Student: The target is an EexN family lipoprotein from Sphingopyxis, possibly just one domain of it: MTLAIAVTLAACGRSEPRSLQYFESHLEEARDIVAACEDDTHRGDECQNASIAVETAEAREKFKRFRGK

The starting nanobody, numbered sequentially along its chain: QVQLQESGGGLVQPGGSLRLSCSASGSLSGIFIVGWYRQALGKQRELVANIFINGVTNYIDSVKGRFTISRDNAKNMVYLQMNSLKPEDTAVYFCNARPLRLNPELRGKEYWGQGTQVTVSS

Predicted complex (target, then binder):
Amino acid sequence: MTLAIAVTLAACGRSEPRSLQYFESHLEEARDIVAACEDDTHRGDECQNASIAVETAEAREKFKRFRGK
Amino acid sequence: QVQLQESGGGLVQPGGSLRLSCSASGSLSGIFIVGWYRQALGKQRELVANIFINGVTNYIDSVKGRFTISRDNAKNMVYLQMNSLKPEDTAVYFCNARPLRLNPELRGKEYWGQGTQVTVSS
Repeated sequence: MTLAIAVTLAACGRSEPRSLQYFESHLEEARDIVAACEDDTHRGDECQNASIAVETAEAREKFKRFRGK
Repeated sequence: QVQLQESGGGLVQPGGSLRLSCSASGSLSGIFIVGWYRQALGKQRELVANIFINGVTNYIDSVKGRFTISRDNAKNMVYLQMNSLKPEDTAVYFCNARPLRLNPELRGKEYWGQGTQVTVSS
């Protein structure tokens, strides 16, 4: 049990949340995390990081539409 | 709960500069998007610039290259540096903060300052 957790989490099971930069490049995952945070099934700094990434991307699309880029 | 207060407005000649400041009574670390809006006489309030906590900024086309928004989280301040001011920039400028929607205590709340007048006139 603990060994399997350590093996699977050697790539992702640390105390550090996935970064804002990670979510900015993985928006689909970010949207999933935001939904989980809204349900209270996910908690912690990933909720803020994912939310910032999603909101930033949506804002940039809005301004891109107006700027013609 | 956050309270915002603007300062730095005034009368300036075309081509001049002003720096607006927005002071917050609460921590801006919980504030996701901070923006400056302006309202000219007889017009609707319009977004001028905003800044995300991750440092991304956005500007309306008419102010790009002239205005710079920045934030100093340690001082709980957001600034709008306005250079090369034009008469069409004349308006009351409002600071706005929208908290993260994932903060249930503050969800859906926007905070506005009372506004500071900027007048660009010869």

Tutor: All structures and binding outcomes here are computational estimates, and none has been measured.

Student: The first trial is N58Y/R101H/L102V in the nanobody. How does it fare?

Tutor: It ranks worse than the start, which remains the working design. CDR2 gains an aromatic ring, while CDR3 gives up an arginine and shortens a leucine. Neither sequence is placed reliably on the target, so contacts cannot explain the difference.

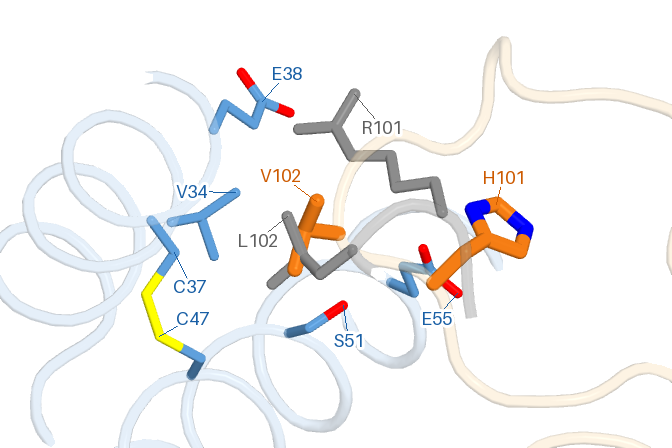
Binder edits L102V/R101H near target C37, E38, S51 and E55, with old side chains gray, new ones orange and target residues blue. The close-ups each come from a single predicted structure, whose polar contacts are dashed; some don't hold up in repeat predictions, and the text doesn't count them.

Student: What about F32Y/I53A/R98P?

Tutor: It comes out behind in the prediction. The edits add a hydroxyl in CDR1, trim a hydrophobic side chain in CDR2 and put proline in CDR3. Proline restricts the backbone, but the pose is too uncertain to blame it.

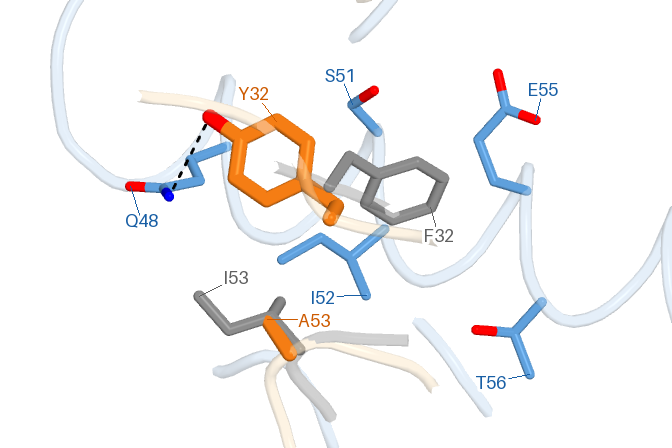
Binder edits F32Y/I53A with target I52, E55 and T56.

Student: And F32K/N58D/L102S?

Tutor: That is predicted to diminish binding. Hydrophobic side chains in CDR1 and CDR3 turn polar, and CDR2 gains a negative charge. Losing oily surface could matter, though there are no dependable contacts to show it.

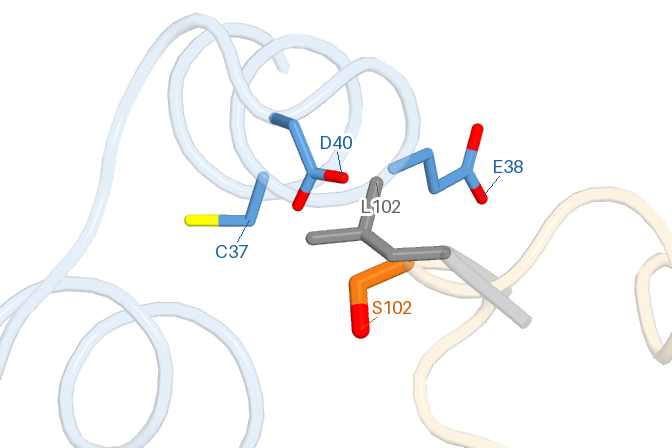
Binder edit L102S near target C37, E38 and D40, with the old binder overlaid on the new pose.

Student: Next is V56I/L100V/L102K.

Tutor: This variant ranks worse. It lengthens a CDR2 side chain, shortens one CDR3 leucine and replaces another with a charged lysine. Where it sits on the target remains unclear.

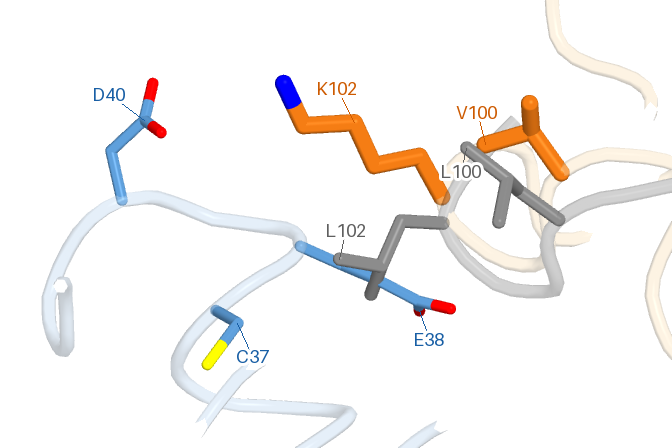
Binder edits L102K/L100V with target C37, E38 and D40, the old binder overlaid on the new pose.

Student: How does V56A/N58D do?

Tutor: It ranks about level with the start and is not kept. A smaller side chain and a new carboxylate in CDR2 leave the binding mode unresolved.

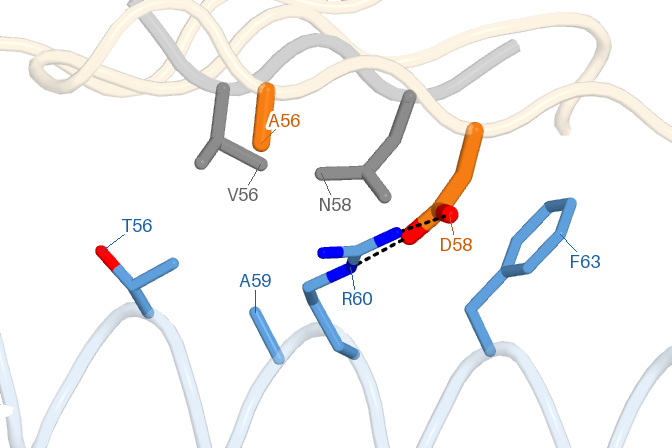
Binder edits N58D/V56A with target T56, R60 and F63.

Student: What happens with F52E/I53V/R98M?

Tutor: The complex is predicted to be destabilized. CDR2 trades a ring for an acid and shortens its neighbor, and CDR3 loses a positive charge. With no trustworthy placement, the cause stays open.

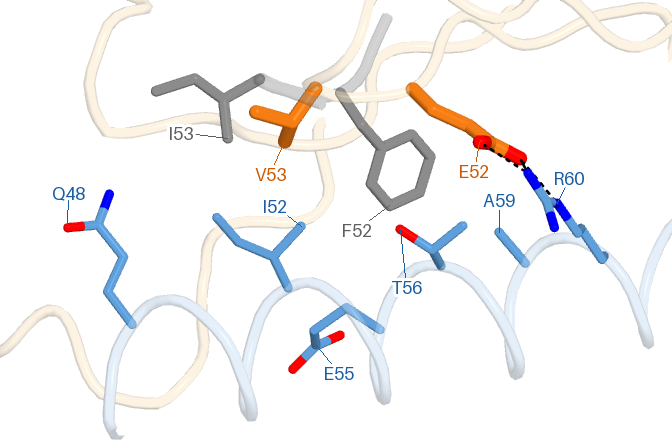
Binder edits F52E/I53V with target I52, T56 and R60.

Student: And S29E/Y59F/L102R?

Tutor: It falls behind the start in the prediction. CDR1 and CDR3 each gain a charge and CDR2 loses a hydroxyl, but no reliable interface appears.

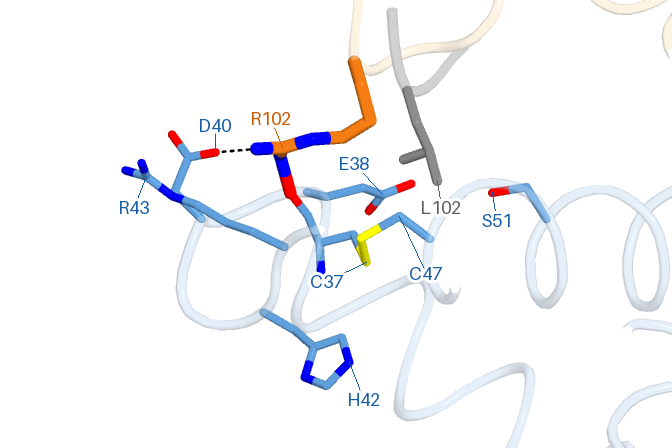
Binder edit L102R with target C37, E38 and D40.

Student: Then N54W/N58V/R98N?

Tutor: This one is predicted to bind more weakly. Two CDR2 asparagines become hydrophobic and a CDR3 arginine becomes neutral. The extra nonpolar surface does not settle the pose, and the start is still the working design.

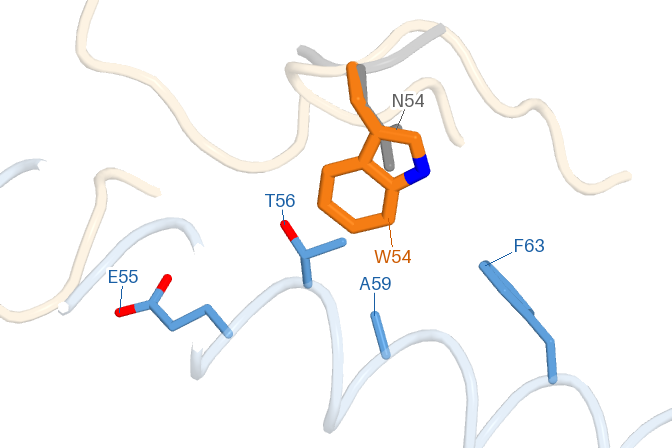
Binder edit N54W with target E55, T56 and F63, the old binder overlaid on the new pose.

Student: What does F32L/L102I do?

Tutor: It comes out ahead in the prediction and becomes the working design. Where the start had no clear pose, this one does. Binder L32 in CDR1 rests against target E55, and binder I102 in CDR3 against target C37, E38 and S51. Both edits keep a hydrophobic side chain and alter its shape, and even glutamate offers a stretch of carbon to lean on. A better fit is plausible, but I cannot divide the credit between the two.

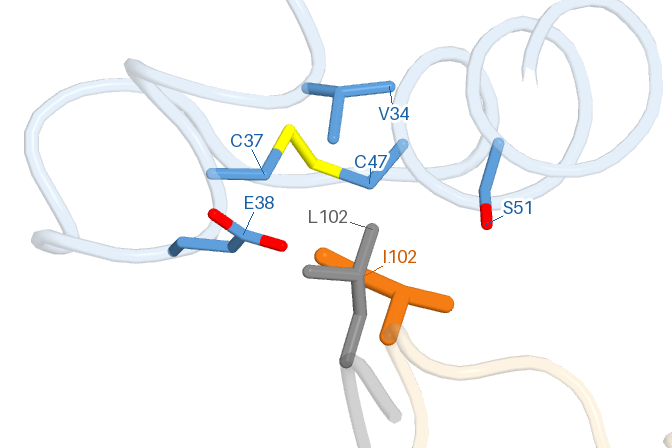
Binder edit L102I with target C37, E38 and S51.

Student: On that design, what about F52M/Y59A/I102Y?

Tutor: It ranks worse, and the pose becomes uncertain. Binder F52 lay against target T56, A59 and F63, while binder Y59 only grazed target F66 and R67. Flexible methionine may not replace a flat ring on that helical surface, and tyrosine may be too large for the spot binder I102 held beside target C37 and S51.

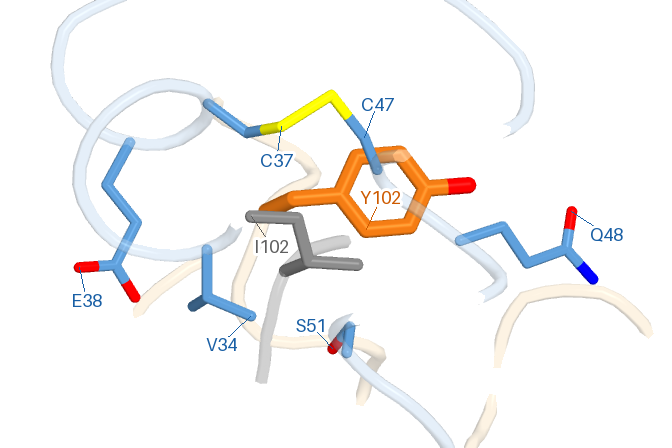
Binder edit I102Y with target C37, E38 and S51.

Student: And L32R/N54L/I102Y?

Tutor: The prediction puts it far behind, with no reliable pose. Binder L32 had leaned on target E55, and binder N54 had brushed target E24 and T56. Arginine near a glutamate sounds attractive, but a salt bridge needs the right geometry too. I102Y appears in both this trial and the previous one, which makes it suspect without isolating it.

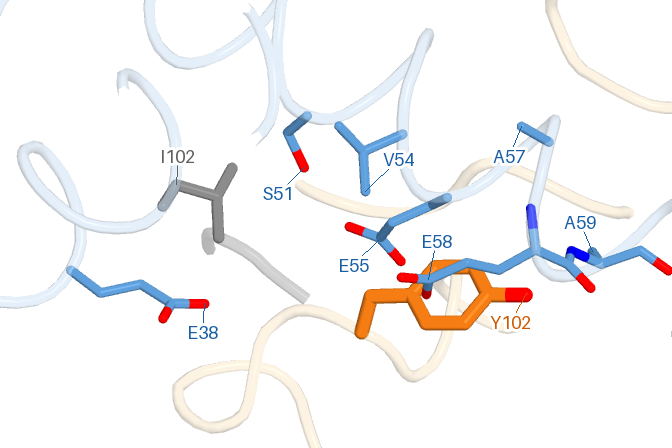
Binder edit I102Y with target E38, S51 and E55, the variant overlaid on the earlier design's pose.

Student: How about F52H/N54A/N58W?

Tutor: These CDR2 edits are predicted to destabilize the complex, and the placement is no longer clear. Binder N58 had touched target F63 and hydrogen-bonded to target R67, a polar role that bulky tryptophan is unlikely to copy. Histidine also offers less hydrophobic surface than binder F52 did, and alanine removes the amide of binder N54.

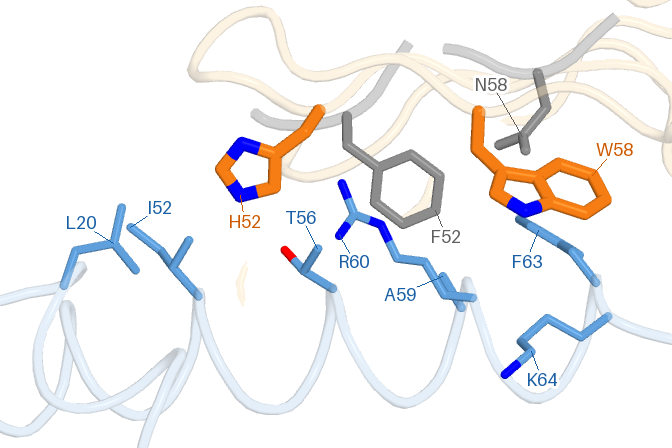
Binder edits F52H/N58W with target T56, A59, R60 and F63.

Student: Next comes S29Y/L100N/R101Y.

Tutor: Predicted binding diminishes, and the pose loses definition. In the working design, binder S29 makes a backbone hydrogen bond with target Q48, and binder L100 nestles against target Q48, S51 and I52. Binder R101 lies along target E55, shares a backbone hydrogen bond with it and forms a salt bridge with target E58. The CDR3 edits thus remove both a hydrophobic contact and a matched charge, either of which could be costly.

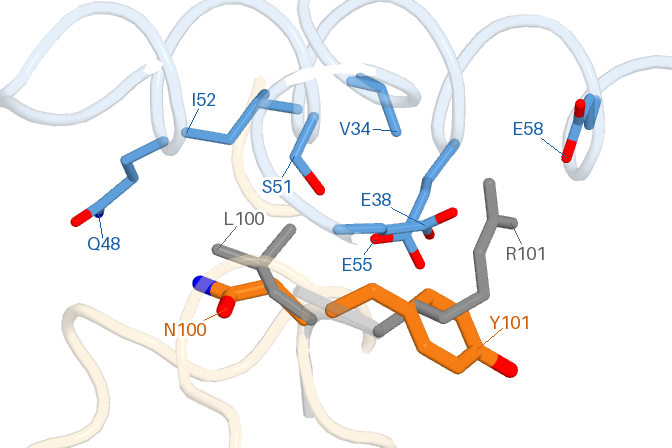
Binder edits R101Y/L100N with target I52, E55 and E58, the variant overlaid on the earlier design's pose.

Student: And N58E/L100N/R101H?

Tutor: It also ranks worse, without a dependable pose. Asparagine again replaces the binder leucine beside target I52, and histidine, shorter and mostly uncharged, is a poor stand-in for arginine opposite target E58. Glutamate at binder position 58 might have suited target R67, but the other edits obscure its effect.

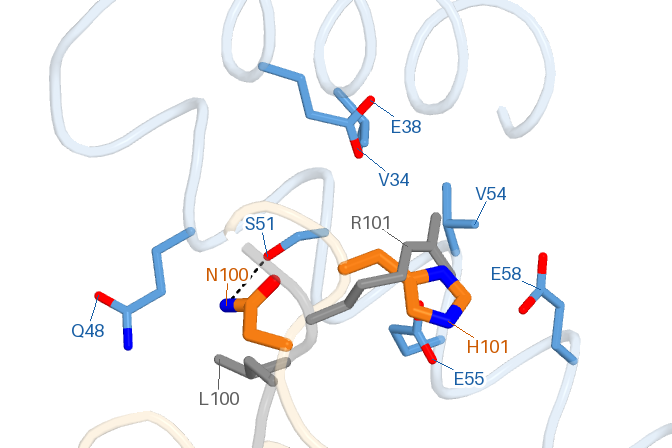
Binder edits R101H/L100N with target S51, E55 and E58.

Student: What about F52Y/V56A/N58D?

Tutor: It is predicted to bind far more tightly and becomes the working design. CDR2 gathers around target R60. Binder Y52 keeps the old ring's contact with target T56 and now meets R60 in place of target A59 and F63. Binder A56 touches R60, whereas the valine had no steady partner. Binder D58 stays against target F63 and swaps the hydrogen bond to target R67 for a salt bridge with R60.

Nearby, binder T57 gains a backbone hydrogen bond with target R60, binder N50 reaches target F63 and binder D61 meets target R67. The links from binder S29 to target Q48 and from binder I102 to target E38 are lost. An arginine is well served by an acid at its tip and packing along its length, which may explain the gain. V56A/N58D made no real difference on the starting sequence, so the pair probably needs binder Y52, the earlier F32L/L102I, or both.

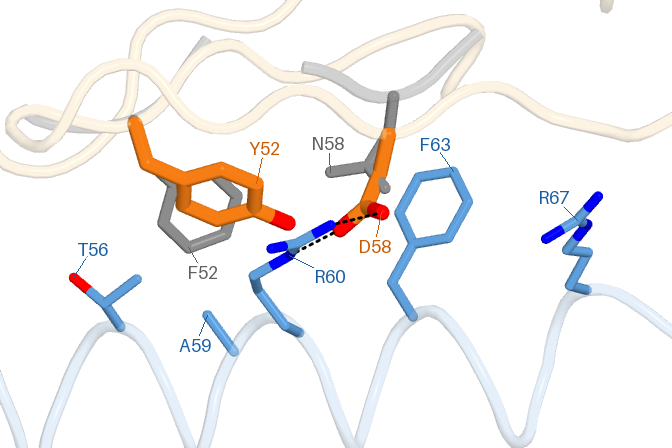
Binder edits F52Y/N58D with target T56, R60 and F63.

Student: How does R98V/L100T/R101K compare?

Tutor: Predicted binding is about unchanged, so the working design stays. Binder position 98 loses a faint touch on target A59. Binder T100 only skims target I52 and E55, where leucine sat firmly on them and on target S51. Binder K101 keeps the packing and backbone hydrogen bond at target E55 but loses the salt bridges to E55 and E58, while binder I102 picks up target Q48. The even result suggests those salt bridges are not essential here.

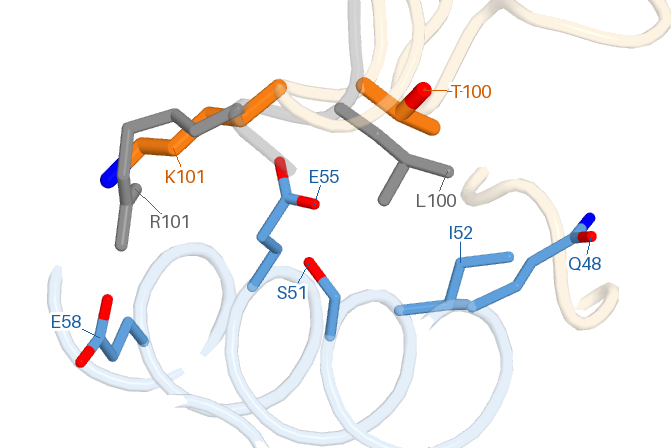
Binder edits L100T/R101K with target I52, E55 and E58.

Student: And Y52R/Y59M/R101V?

Tutor: It ranks far worse and has no reliable placement. Binder Y59 had only brushed target F63 and R67, so the other edits are likelier causes. Arginine replaces the binder ring that lay against target R60, risking repulsion. Valine at binder position 101 lacks the length and positive charge that both arginine and lysine offered target E55.

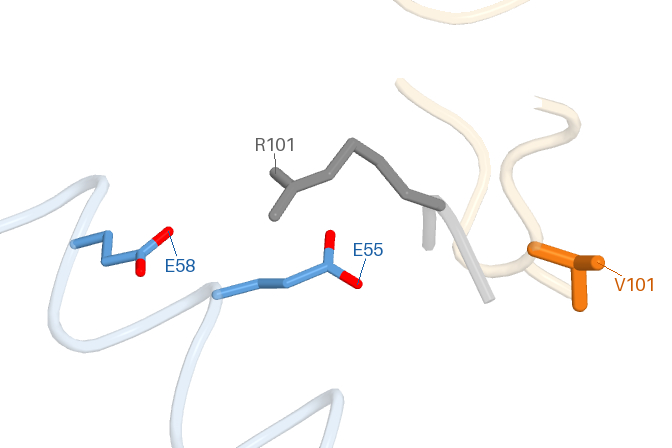
Binder edit R101V with target E55 and E58, the variant overlaid on the earlier design's pose.

Student: What about I33L/R98Q/P104R?

Tutor: The edits are predicted to boost binding, and this becomes the working design. Their own contacts do not explain it. Binder L33 in CDR1 grazes target A59 as isoleucine did. In CDR3, Q98 loses the arginine's light touch on target A59, and position 104 has no steady partner before or after.

Elsewhere, binder L32 gains target T56, binder Y52 gains target A59 and binder I60 gains target F63. Binder L100 leaves target S51, and binder R101 loses its salt bridge with target E55. The loops may have settled differently, but no single edit can be credited.

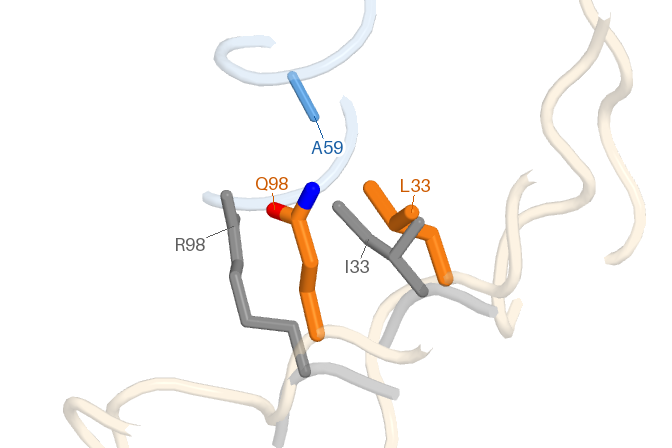
Binder edits I33L/R98Q with target A59.

Student: And T57I/D58N/I102F?

Tutor: This comes out far behind in the prediction. Binder I57 merely brushes target R60, where threonine had a backbone hydrogen bond. Binder N58 still touches target F63, but without a charge it loses the salt bridge to R60. Binder N50 and I60 also leave target F63, and binder D61 leaves target R67.

There are gains: binder F102 keeps target C47 and S51 and adds target Q48 and a backbone hydrogen bond with target E55, while binder Y59 makes one with target R67. They do not compensate, which suggests that the network around target R60 and F63 matters more, although the edits are not separated.

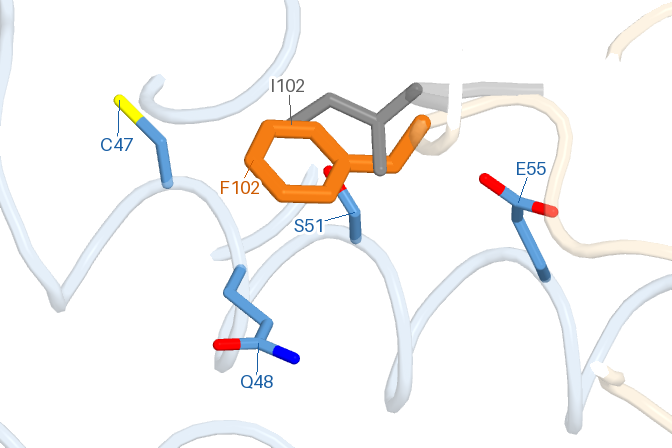
Binder edit I102F with target C47, Q48, S51 and E55.

Student: Which design is best overall?

Tutor: The one carrying F32L/I33L/F52Y/V56A/N58D/R98Q/L102I/P104R, which ranks far better than the start and has a confidently predicted interface: QVQLQESGGGLVQPGGSLRLSCSASGSLSGILLVGWYRQALGKQRELVANIYINGATDYIDSVKGRFTISRDNAKNMVYLQMNSLKPEDTAVYFCNAQPLRINRELRGKEYWGQGTQVTVSS

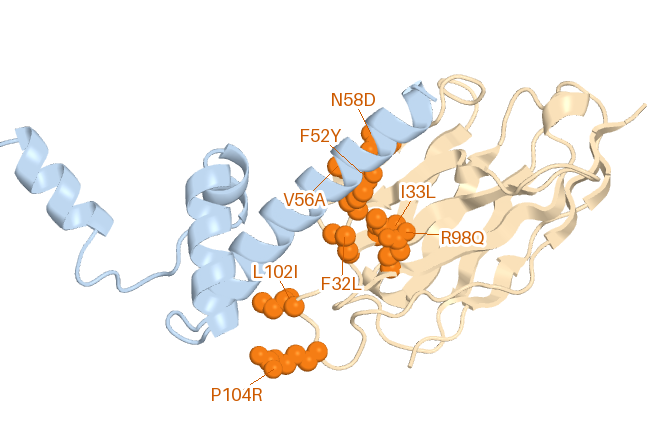
The final complex, with the target pale blue, the binder pale orange and side chains that differ from the start as orange spheres.

Student: So what does this target want from a binder?

Tutor: The predictions favor covering its helical surface, with CDR2 centered on target R60. That means an aromatic ring at binder position 52, tyrosine in the best design, a small alanine at 56, the backbone hydrogen bond from T57 and aspartate at 58. Target F63 is enclosed by binder N50 and D58 with framework residues L47 and I60. Framework D61 forms a salt bridge with target R67, although binder K64 leaves a like charge close by. Binder N54 adds a hydrogen bond to target E24.

Further along, they favor aliphatic side chains: binder L32 against target E55 and T56, binder I53 and L100 against target I52, and binder I102 against target C47 and S51. Binder position 101 suits a long, positive side chain beside target E55 and E58. Lysine there appears tolerable, as does threonine at binder position 100.

The predictions disfavor variants that neutralize binder D58, put a charge at binder position 52, remove the charge at 101 or place a bulky ring at 102. All of those edits came in combinations, so they are warnings rather than proven individual effects.